# Nanobody variants against a HicB-like antitoxin

The target is an alphaproteobacterial protein containing a HicB-like antitoxin domain.

Target sequence: MSATSGYLALVYKDRDTSYGVAFPDVPGCISAGDTFEQAIDNAAEALGGHLALLRADGDPIPQPRSLEQLRDDPEFVAEAADAVVAFVRPQAERAAAE

Starting nanobody, numbered sequentially: ELQLVESGGGLVQAGGSLTVSCAASGRTDGIFYMGWSRQAPGKERELVAGITYSGYTFYADTVKGRFTISRDNAKNTLYLQMNSLKPEDTAMYYCAAVDLDDDGTLDVYWGQGTQVTVSG

Predicted starting complex, target first:
């Protein structure tokens, strides 16, 4: 698995919150931050940890969809209406050592 | 070095609740993500819930709304509150920690597991 693989994320801001991040292709993997950049850094951490545990369990790693593919998904289109799309790479990974 | 010890498993009736805990000890400075996986006999292990250091959570669809993951960073302890338990939740529950060392390499550590048995 390449450490350069990445996933498209939705970054959103509510007047009452900081920035939030969700991954359309990794359901339930979320993060947030006080600034846009912090939210992205936190998202890379969350994504990296989540994928590491999926891999360690032997679970399928979700395949990232392109922006074009995601724009064909009505759930993505609805969620993205008030969000910024960002590309997020997971924090570095390695296989468990013997 | 980093050690994870689960506790709190047991026998519970369907519809009941149970909390399992995981205490981390040793080198805990690099832990940025923790989670619970489970494995029933004859089944593949599956990730059930995860949590970042900052408290952002993941839940598998099969447990969403019934299970709550939390962590106490001061005690280096991870919790899984399991409500509305079903016989299908019967499994060995394993604690996991994802550690980021100084060179940016991710390591995954596992506990020995705690058995949860749900009778119908």
């Amino acid at each position: 698995m390449s450490a350069t693989s990445g996933y498209l994320a939705l970054v959103y801001k509510d007047r009452d919150t900081s920035y939030g991040v969700a991954f359309p292709d990794v359901p339930g993997c979320i993060s947030a931050g006080d600034t846009f950049e912090q939210a992205i850094d936190n998202a890379a951490e969350a994504l990296g940890g989540h994928l590491a545990l999926l891999r360690a369990d032997g679970d399928p790693i979700p395949q990232p969809r392109s922006l074009e593919q995601l724009r064909d998904d009505p759930e993505f289109v609805a969620e993205a209406a008030d969000a910024v799309v960002a590309f997020v790479r997971p924090q570095a990974e390695r296989a468990a050592a013997e | 070095e980093l050690q994870l010890v689960e506790s709190g498993g047991g026998l519970v009736q369907a519809g009941g609740s149970l909390t399992v805990s995981c205490a981390a000890s040793g080198r805990t400075d690099g832990i940025f993500y923790m989670g619970w996986s489970r494995q029933a006999p004859g089944k593949e292990r599956e990730l059930v819930a995860g949590i970042t250091y900052s408290g952002y959570t993941f839940y598998a669809d099969t447990v969403k709304g019934r299970f709550t993951i939390s962590r106490d960073n001061a005690k280096n302890t991870l919790y899984l509150q399991m409500n509305s338990l079903k016989p299908e939740d019967t499994a060995m529950y394993y604690c996991a920690a994802v550690d980021l060392d100084d060179d940016g390499t991710l390591d995954v550590y596992w506990g020995q597991g705690t058995q949860v048995t749900v009778s119908g």

Every structure and outcome here is a computed prediction, and binding has not been measured.

## 1. F32R and Y33S

In the binder's CDR1 loop, Phe32 rests on target Glu45 and Gly49, and Tyr33 on target Gly49, His50 and Leu53. What happens when arginine and serine replace these rings?

Prediction: The variant ranks lower than the start, which is kept. Its placement on the target is uncertain, and neither edit can be blamed alone.

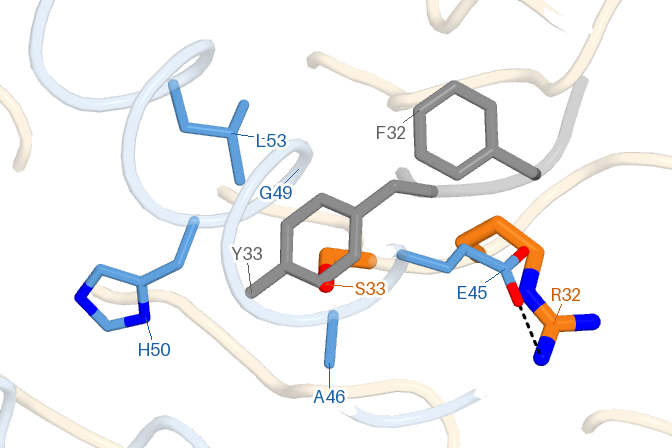
F32R and Y33S near target Glu45, Gly49, His50 and Leu53, with old side chains gray, new ones orange and target residues blue. These views use one predicted model apiece and draw its polar contacts as dashes; the text follows the consensus of the predictions, so the two can differ.

## 2. Y33H

Can histidine, a smaller and more polar ring, stand in for binder Tyr33 against target Gly49, His50 and Leu53?

Prediction: Y33H is predicted to weaken binding and is dropped. No reliable bound structure shows what the histidine touches.

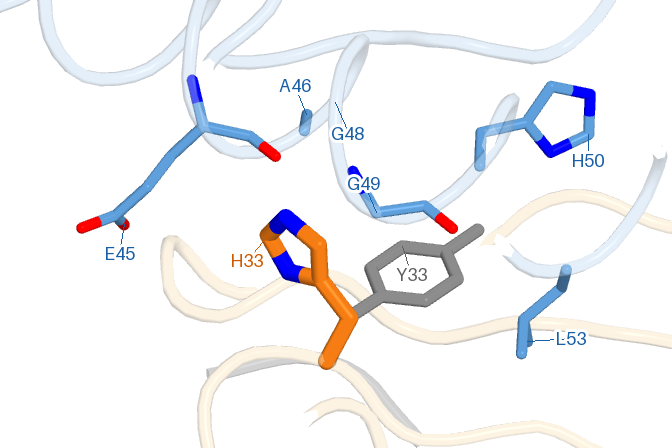
Y33H overlaid on the earlier pose, beside target Gly49, His50 and Leu53.

## 3. T105I and V108K

In CDR3, Thr105 touches target Arg94, while Val108 lies against target Leu53 and Ala56. How do isoleucine and lysine fare?

Prediction: The calculation disfavors the pair, so the start stays. The new contacts are uncertain, though lysine's charge may suit that nonpolar patch poorly.

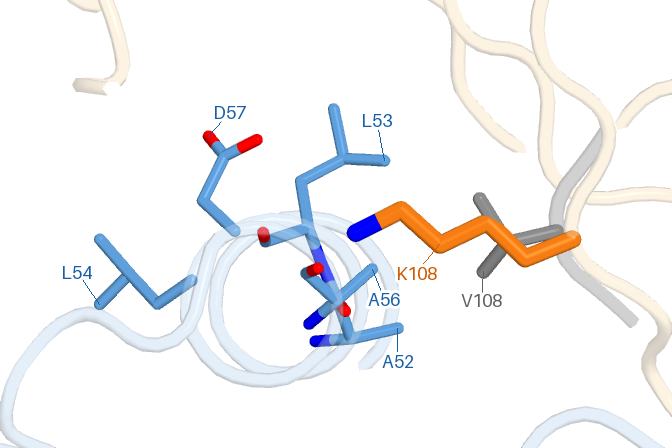
V108K overlaid on the earlier pose, near target Leu53 and Ala56.

## 4. A96W and T105D

Binder Ala96 meets target Leu53, and binder Thr105 meets target Arg94. What follows from a large ring at the first site and a negative charge at the second?

Prediction: This variant is predicted to bind worse and is set aside without a dependable pose. Aspartate could pair with arginine, but tryptophan may crowd the target helix.

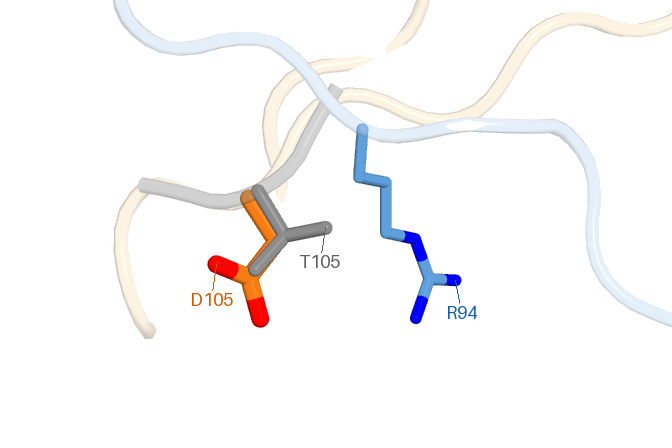
T105D overlaid on the earlier pose, beside target Arg94.

## 5. G35Y and T52V

Binder Gly35 only grazes target Leu53, and Thr52 in CDR2 sits on target Ala46. Does it help to add a ring at 35 and trade a hydroxyl for a methyl at 52?

Prediction: Together the edits are computed to be unfavorable, and neither is kept. The geometry is unresolved, but tyrosine may need room that glycine does not.

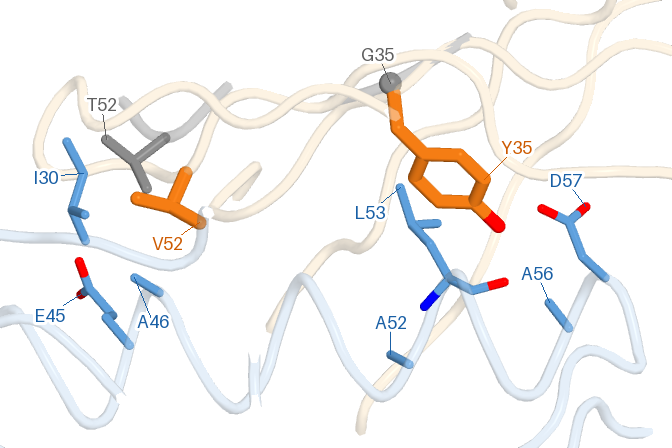
G35Y and T52V overlaid on the earlier pose, near target Ala46 and Leu53.

## 6. T57I and V108E

Binder Thr57 brushes target Gly28 and Ile30, and binder Val108 contacts target Leu53 and Ala56. What do isoleucine and glutamate bring?

Prediction: The pair ranks lower and is discarded. No trustworthy pose explains it, although charge of either sign may be costly at 108.

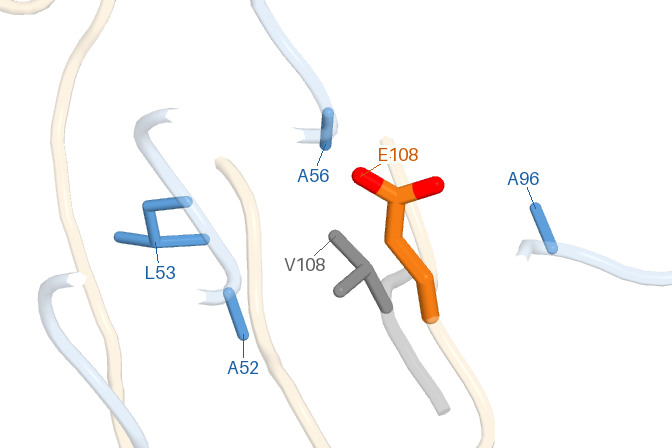
V108E overlaid on the earlier pose, near target Ala52, Leu53 and Ala56.

## 7. G35Q

Binder Gly35 has no side chain and scarcely reaches target Leu53. Is a flexible, polar glutamine useful here?

Prediction: G35Q is disfavored by the calculation, so glycine stays. The binding mode is unclear, but limited space would fit both this result and the tyrosine variant.

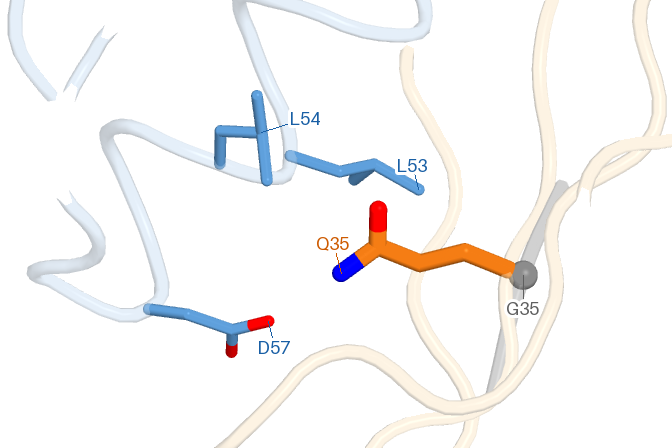
G35Q overlaid on the earlier pose, near target Leu53, Leu54 and Asp57.

## 8. Y33L and D107W

Binder Tyr33 covers target Gly49, His50 and Leu53, while Asp107 in CDR3 lightly touches target Arg94. How do the hydrophobic leucine and tryptophan compare?

Prediction: They are predicted to weaken binding and are left behind. With no settled structure, the cause remains open.

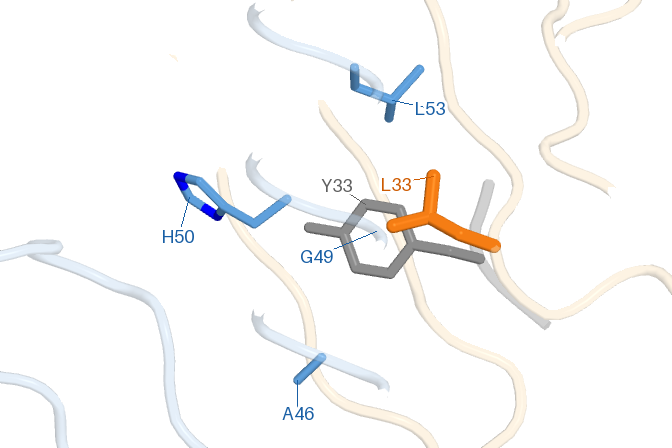
Y33L beside target Ala46, Gly49, His50 and Leu53.

## 9. V108Y

What if binder Val108, against target Leu53 and Ala56, grows into a tyrosine?

Prediction: The variant ranks lower, and valine remains. Its contacts cannot be assigned, but the ring may be too bulky so close to the helix.

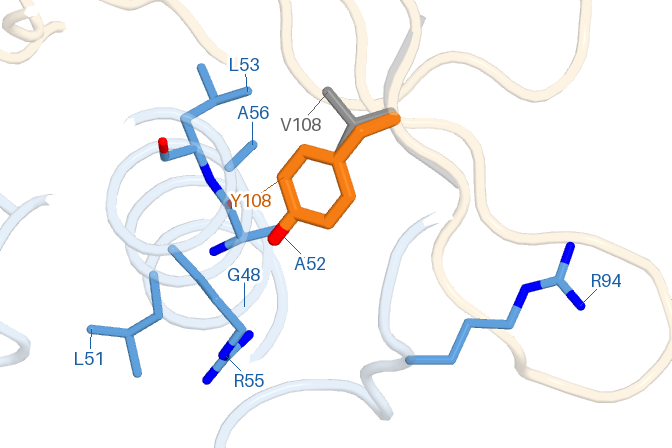
V108Y overlaid on the earlier pose, near target Ala52, Leu53 and Ala56.

## 10. F32I and Y33A

Binder Phe32 and Tyr33 together cover target Glu45, Gly49, His50 and Leu53. What is the effect of smaller, nonpolar replacements?

Prediction: The variant ranks about level with the start, which remains the best design so far. Its uncertain pose offers no explanation, but the tie cautions against calling either ring indispensable.

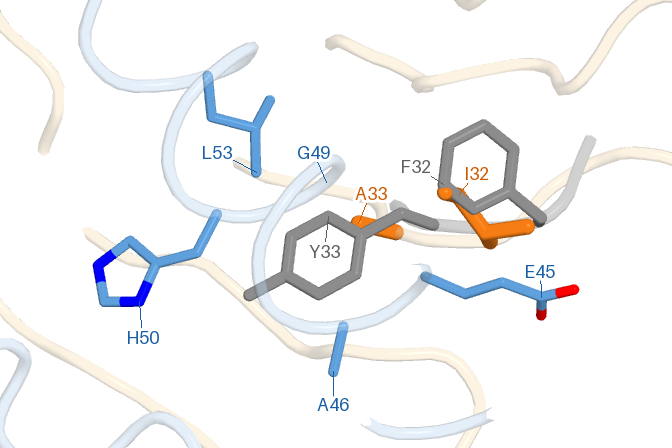
F32I and Y33A near target Glu45, Gly49, His50 and Leu53.

## 11. Y33D and V108P

Binder Tyr33 and Val108 both lean on target Leu53 and its helical neighbors. How does the design respond to aspartate and proline?

Prediction: The combination is computed to be unfavorable and is dropped. No clear pose emerges; a charge near leucine or proline's backbone constraint could be responsible.

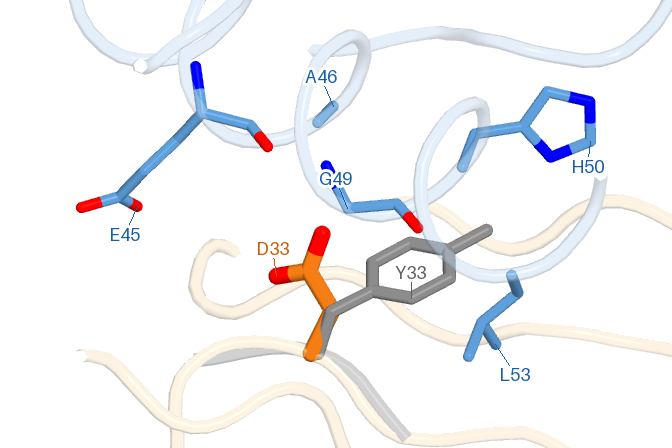
Y33D overlaid on the earlier pose, near target Gly49, His50 and Leu53.

## 12. T52S and T105Q

Binder Thr52 touches target Ala46, and binder Thr105 touches target Arg94. What comes of trimming the first to serine and lengthening the second to glutamine?

Prediction: This variant ranks higher and becomes the best design so far. Ser52 contacts target Glu45 as well as Ala46, while Gln105 has no lasting contact. Binder Ser54 gains hydrogen bonds to target Asn42 and Glu45, and binder Tyr56 leaves target Ile30. Removing the methyl at 52 may let CDR2 settle against the helix, though this pair cannot separate the edits.

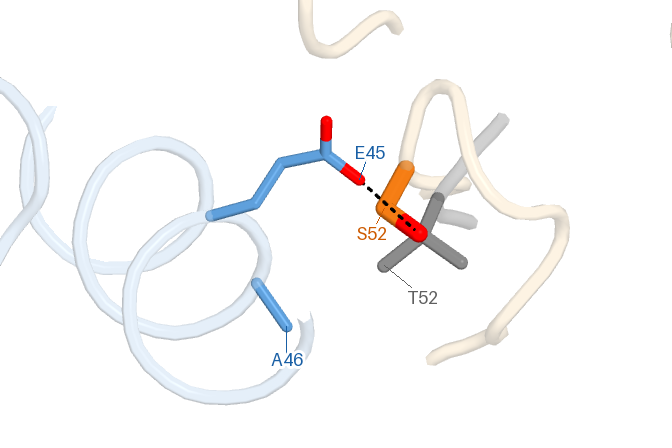
T52S beside target Glu45 and Ala46.

## 13. F58Y and V108I

Binder Phe58 lies on target Gly28 and His50, and binder Val108 now contacts target Ala52 and Ala56. Do an extra hydroxyl and an extra carbon matter?

Prediction: The calculation favors the pair, and both edits carry forward. Tyr58 keeps the same partners, while Ile108 also reaches target Leu53. Fuller nonpolar packing is a plausible reason, but neither edit is tested alone.

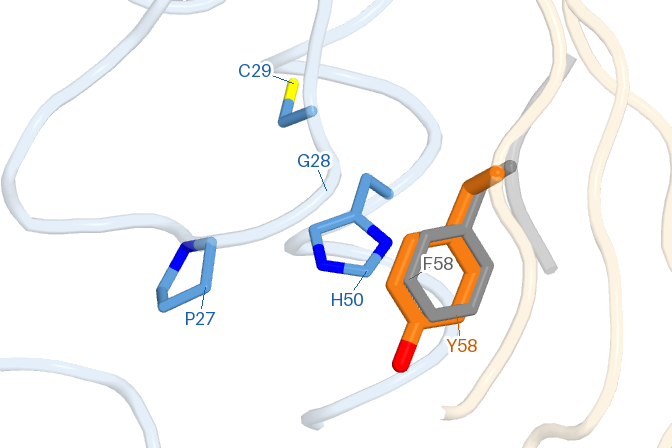
F58Y near target Pro27, Gly28, Cys29 and His50.

## 14. S52H and V98S

Binder Ser52 sits against target Glu45 and Ala46, and Val98 in CDR3 against target Ala52 and Leu53. What happens with histidine and serine in their places?

Prediction: The variant is predicted to bind far worse than the best design so far and is rejected. It has no reliable placement; histidine may crowd the helix, and serine may give up hydrophobic contact.

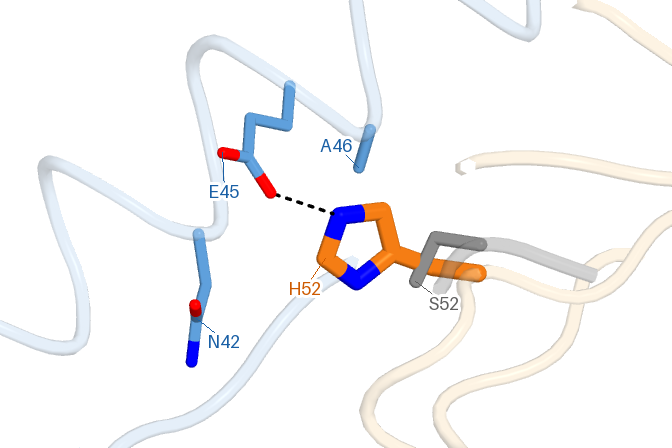
S52H near target Asn42, Glu45 and Ala46.

## 15. S52T

Does it matter if binder Ser52, on target Glu45 and Ala46, returns to threonine with everything else held fixed?

Prediction: S52T ranks far lower, so serine stays. Thr52 touches only target Ala46. Binder Ser54 loses its hydrogen bond to target Asn42 and its backbone bond to Glu45, and binder Tyr33 loses target Ala46. A new backbone hydrogen bond from binder Leu47 to target Asp59 does not compensate. This isolates position 52 and suggests that one methyl can disturb how CDR2 sits.

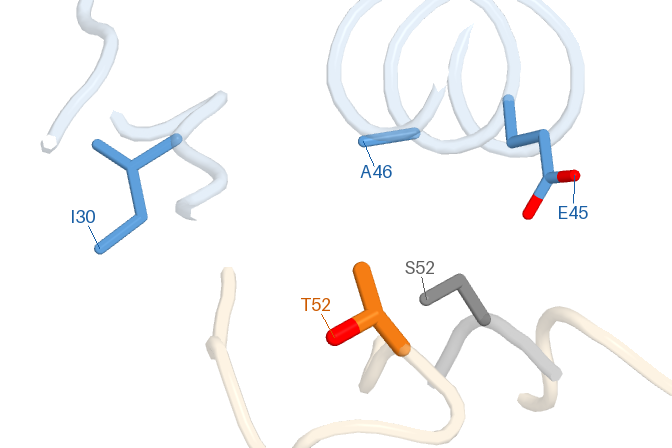
S52T near target Ile30, Glu45 and Ala46.

## 16. Y56S

Binder Tyr56 contacts target Ser31, Ala32 and Asn42, and hydrogen-bonds to the Ala32 backbone. How does a much shorter serine fare?

Prediction: Y56S is predicted to strengthen binding and is kept. Ser56 touches and hydrogen-bonds to target Ser31, and binder Thr57 pairs backbone to backbone with target Ile30. Binder Tyr58 gains target Cys29 and the binder's Leu47 backbone bonds to target Asp59, while binder Leu106 loses target Ala52. Removing the ring probably lets CDR2 lie closer along the target strand.

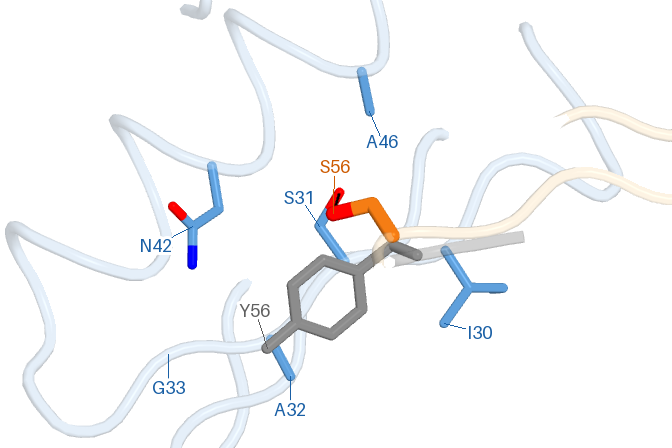
Y56S near target Ile30, Ser31, Ala32 and Asn42.

## 17. G30P and Y33M

Binder Gly30 has no consistent partner, whereas binder Tyr33 spans target Ala46, Gly49, His50 and Leu53. What do a rigid proline and a flexible methionine do to CDR1?

Prediction: The calculation strongly disfavors them, and neither is retained. The structure is uncertain, so altered loop shape and altered packing both remain possible causes.

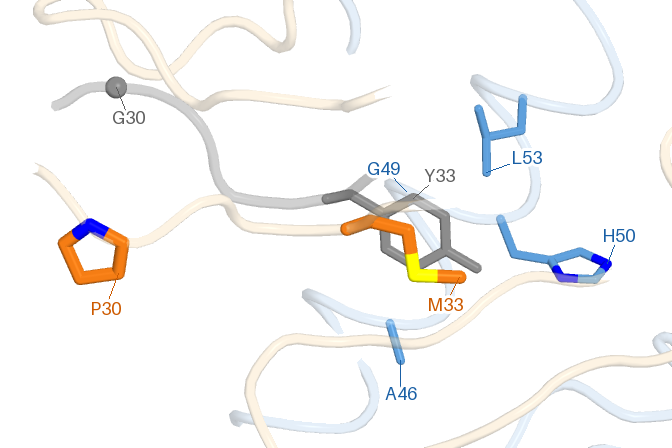
G30P and Y33M with target Ala46, Gly49, His50 and Leu53.

## 18. G35F

Binder Gly35 makes only glancing contact with target Leu53. Would a nonpolar phenylalanine suit that leucine?

Prediction: G35F is predicted to bind far worse and is dropped. No firm pose is available, but losses with polar and nonpolar residues alike point to size or a backbone need for glycine.

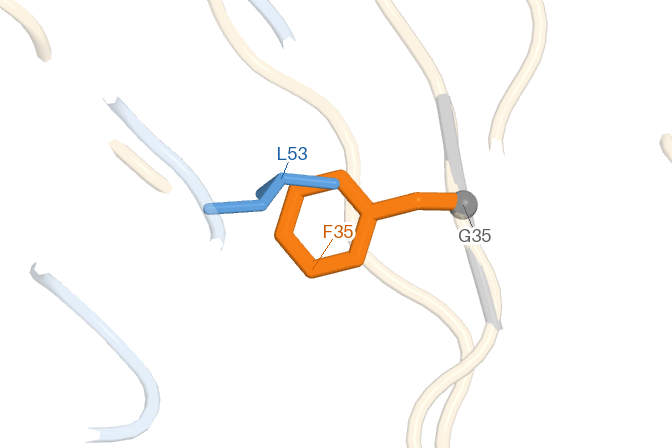
G35F overlaid on the earlier pose, beside target Leu53.

## The best design and what the predictions favor

Variant 16 is the best overall, carrying T52S, Y56S, F58Y, T105Q and V108I. It ranks far higher than the start, and its interface is modelled with moderate confidence.

Final sequence: ELQLVESGGGLVQAGGSLTVSCAASGRTDGIFYMGWSRQAPGKERELVAGISYSGSTYYADTVKGRFTISRDNAKNTLYLQMNSLKPEDTAMYYCAAVDLDDDGQLDIYWGQGTQVTVSG

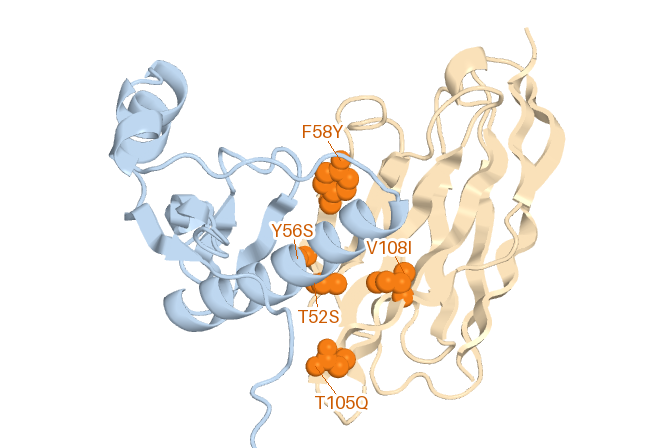
The final complex, with the target pale blue, the binder pale orange and side chains that differ from the start as orange spheres.

Around target Ala52, Leu53 and Ala56, the predictions favor a nonpolar surface, supplied by binder Leu47, Ala96, Val98, Ile108 and Trp110. Binder Tyr33 and Tyr58 put rings against target His50, while framework Ser37 and the Leu47 backbone hydrogen-bond to target Asp57.

In CDR2, they favor small polar side chains at 52 and 56. Ser52 and Ser54 hydrogen-bond to target Glu45, Ser56 bonds to target Ser31, and the backbones of binder Thr57 and Tyr59 pair with target Ile30 and Gly28.

They disfavor bulk at binder position 35, even an added methyl at 52, and tyrosine at 108. Charge or proline at 108, tryptophan at 96 and serine at 98 also look risky, though each appears only alongside another edit. Tyrosine is the safest predicted choice at 33, where every replacement ranks lower except alanine paired with F32I.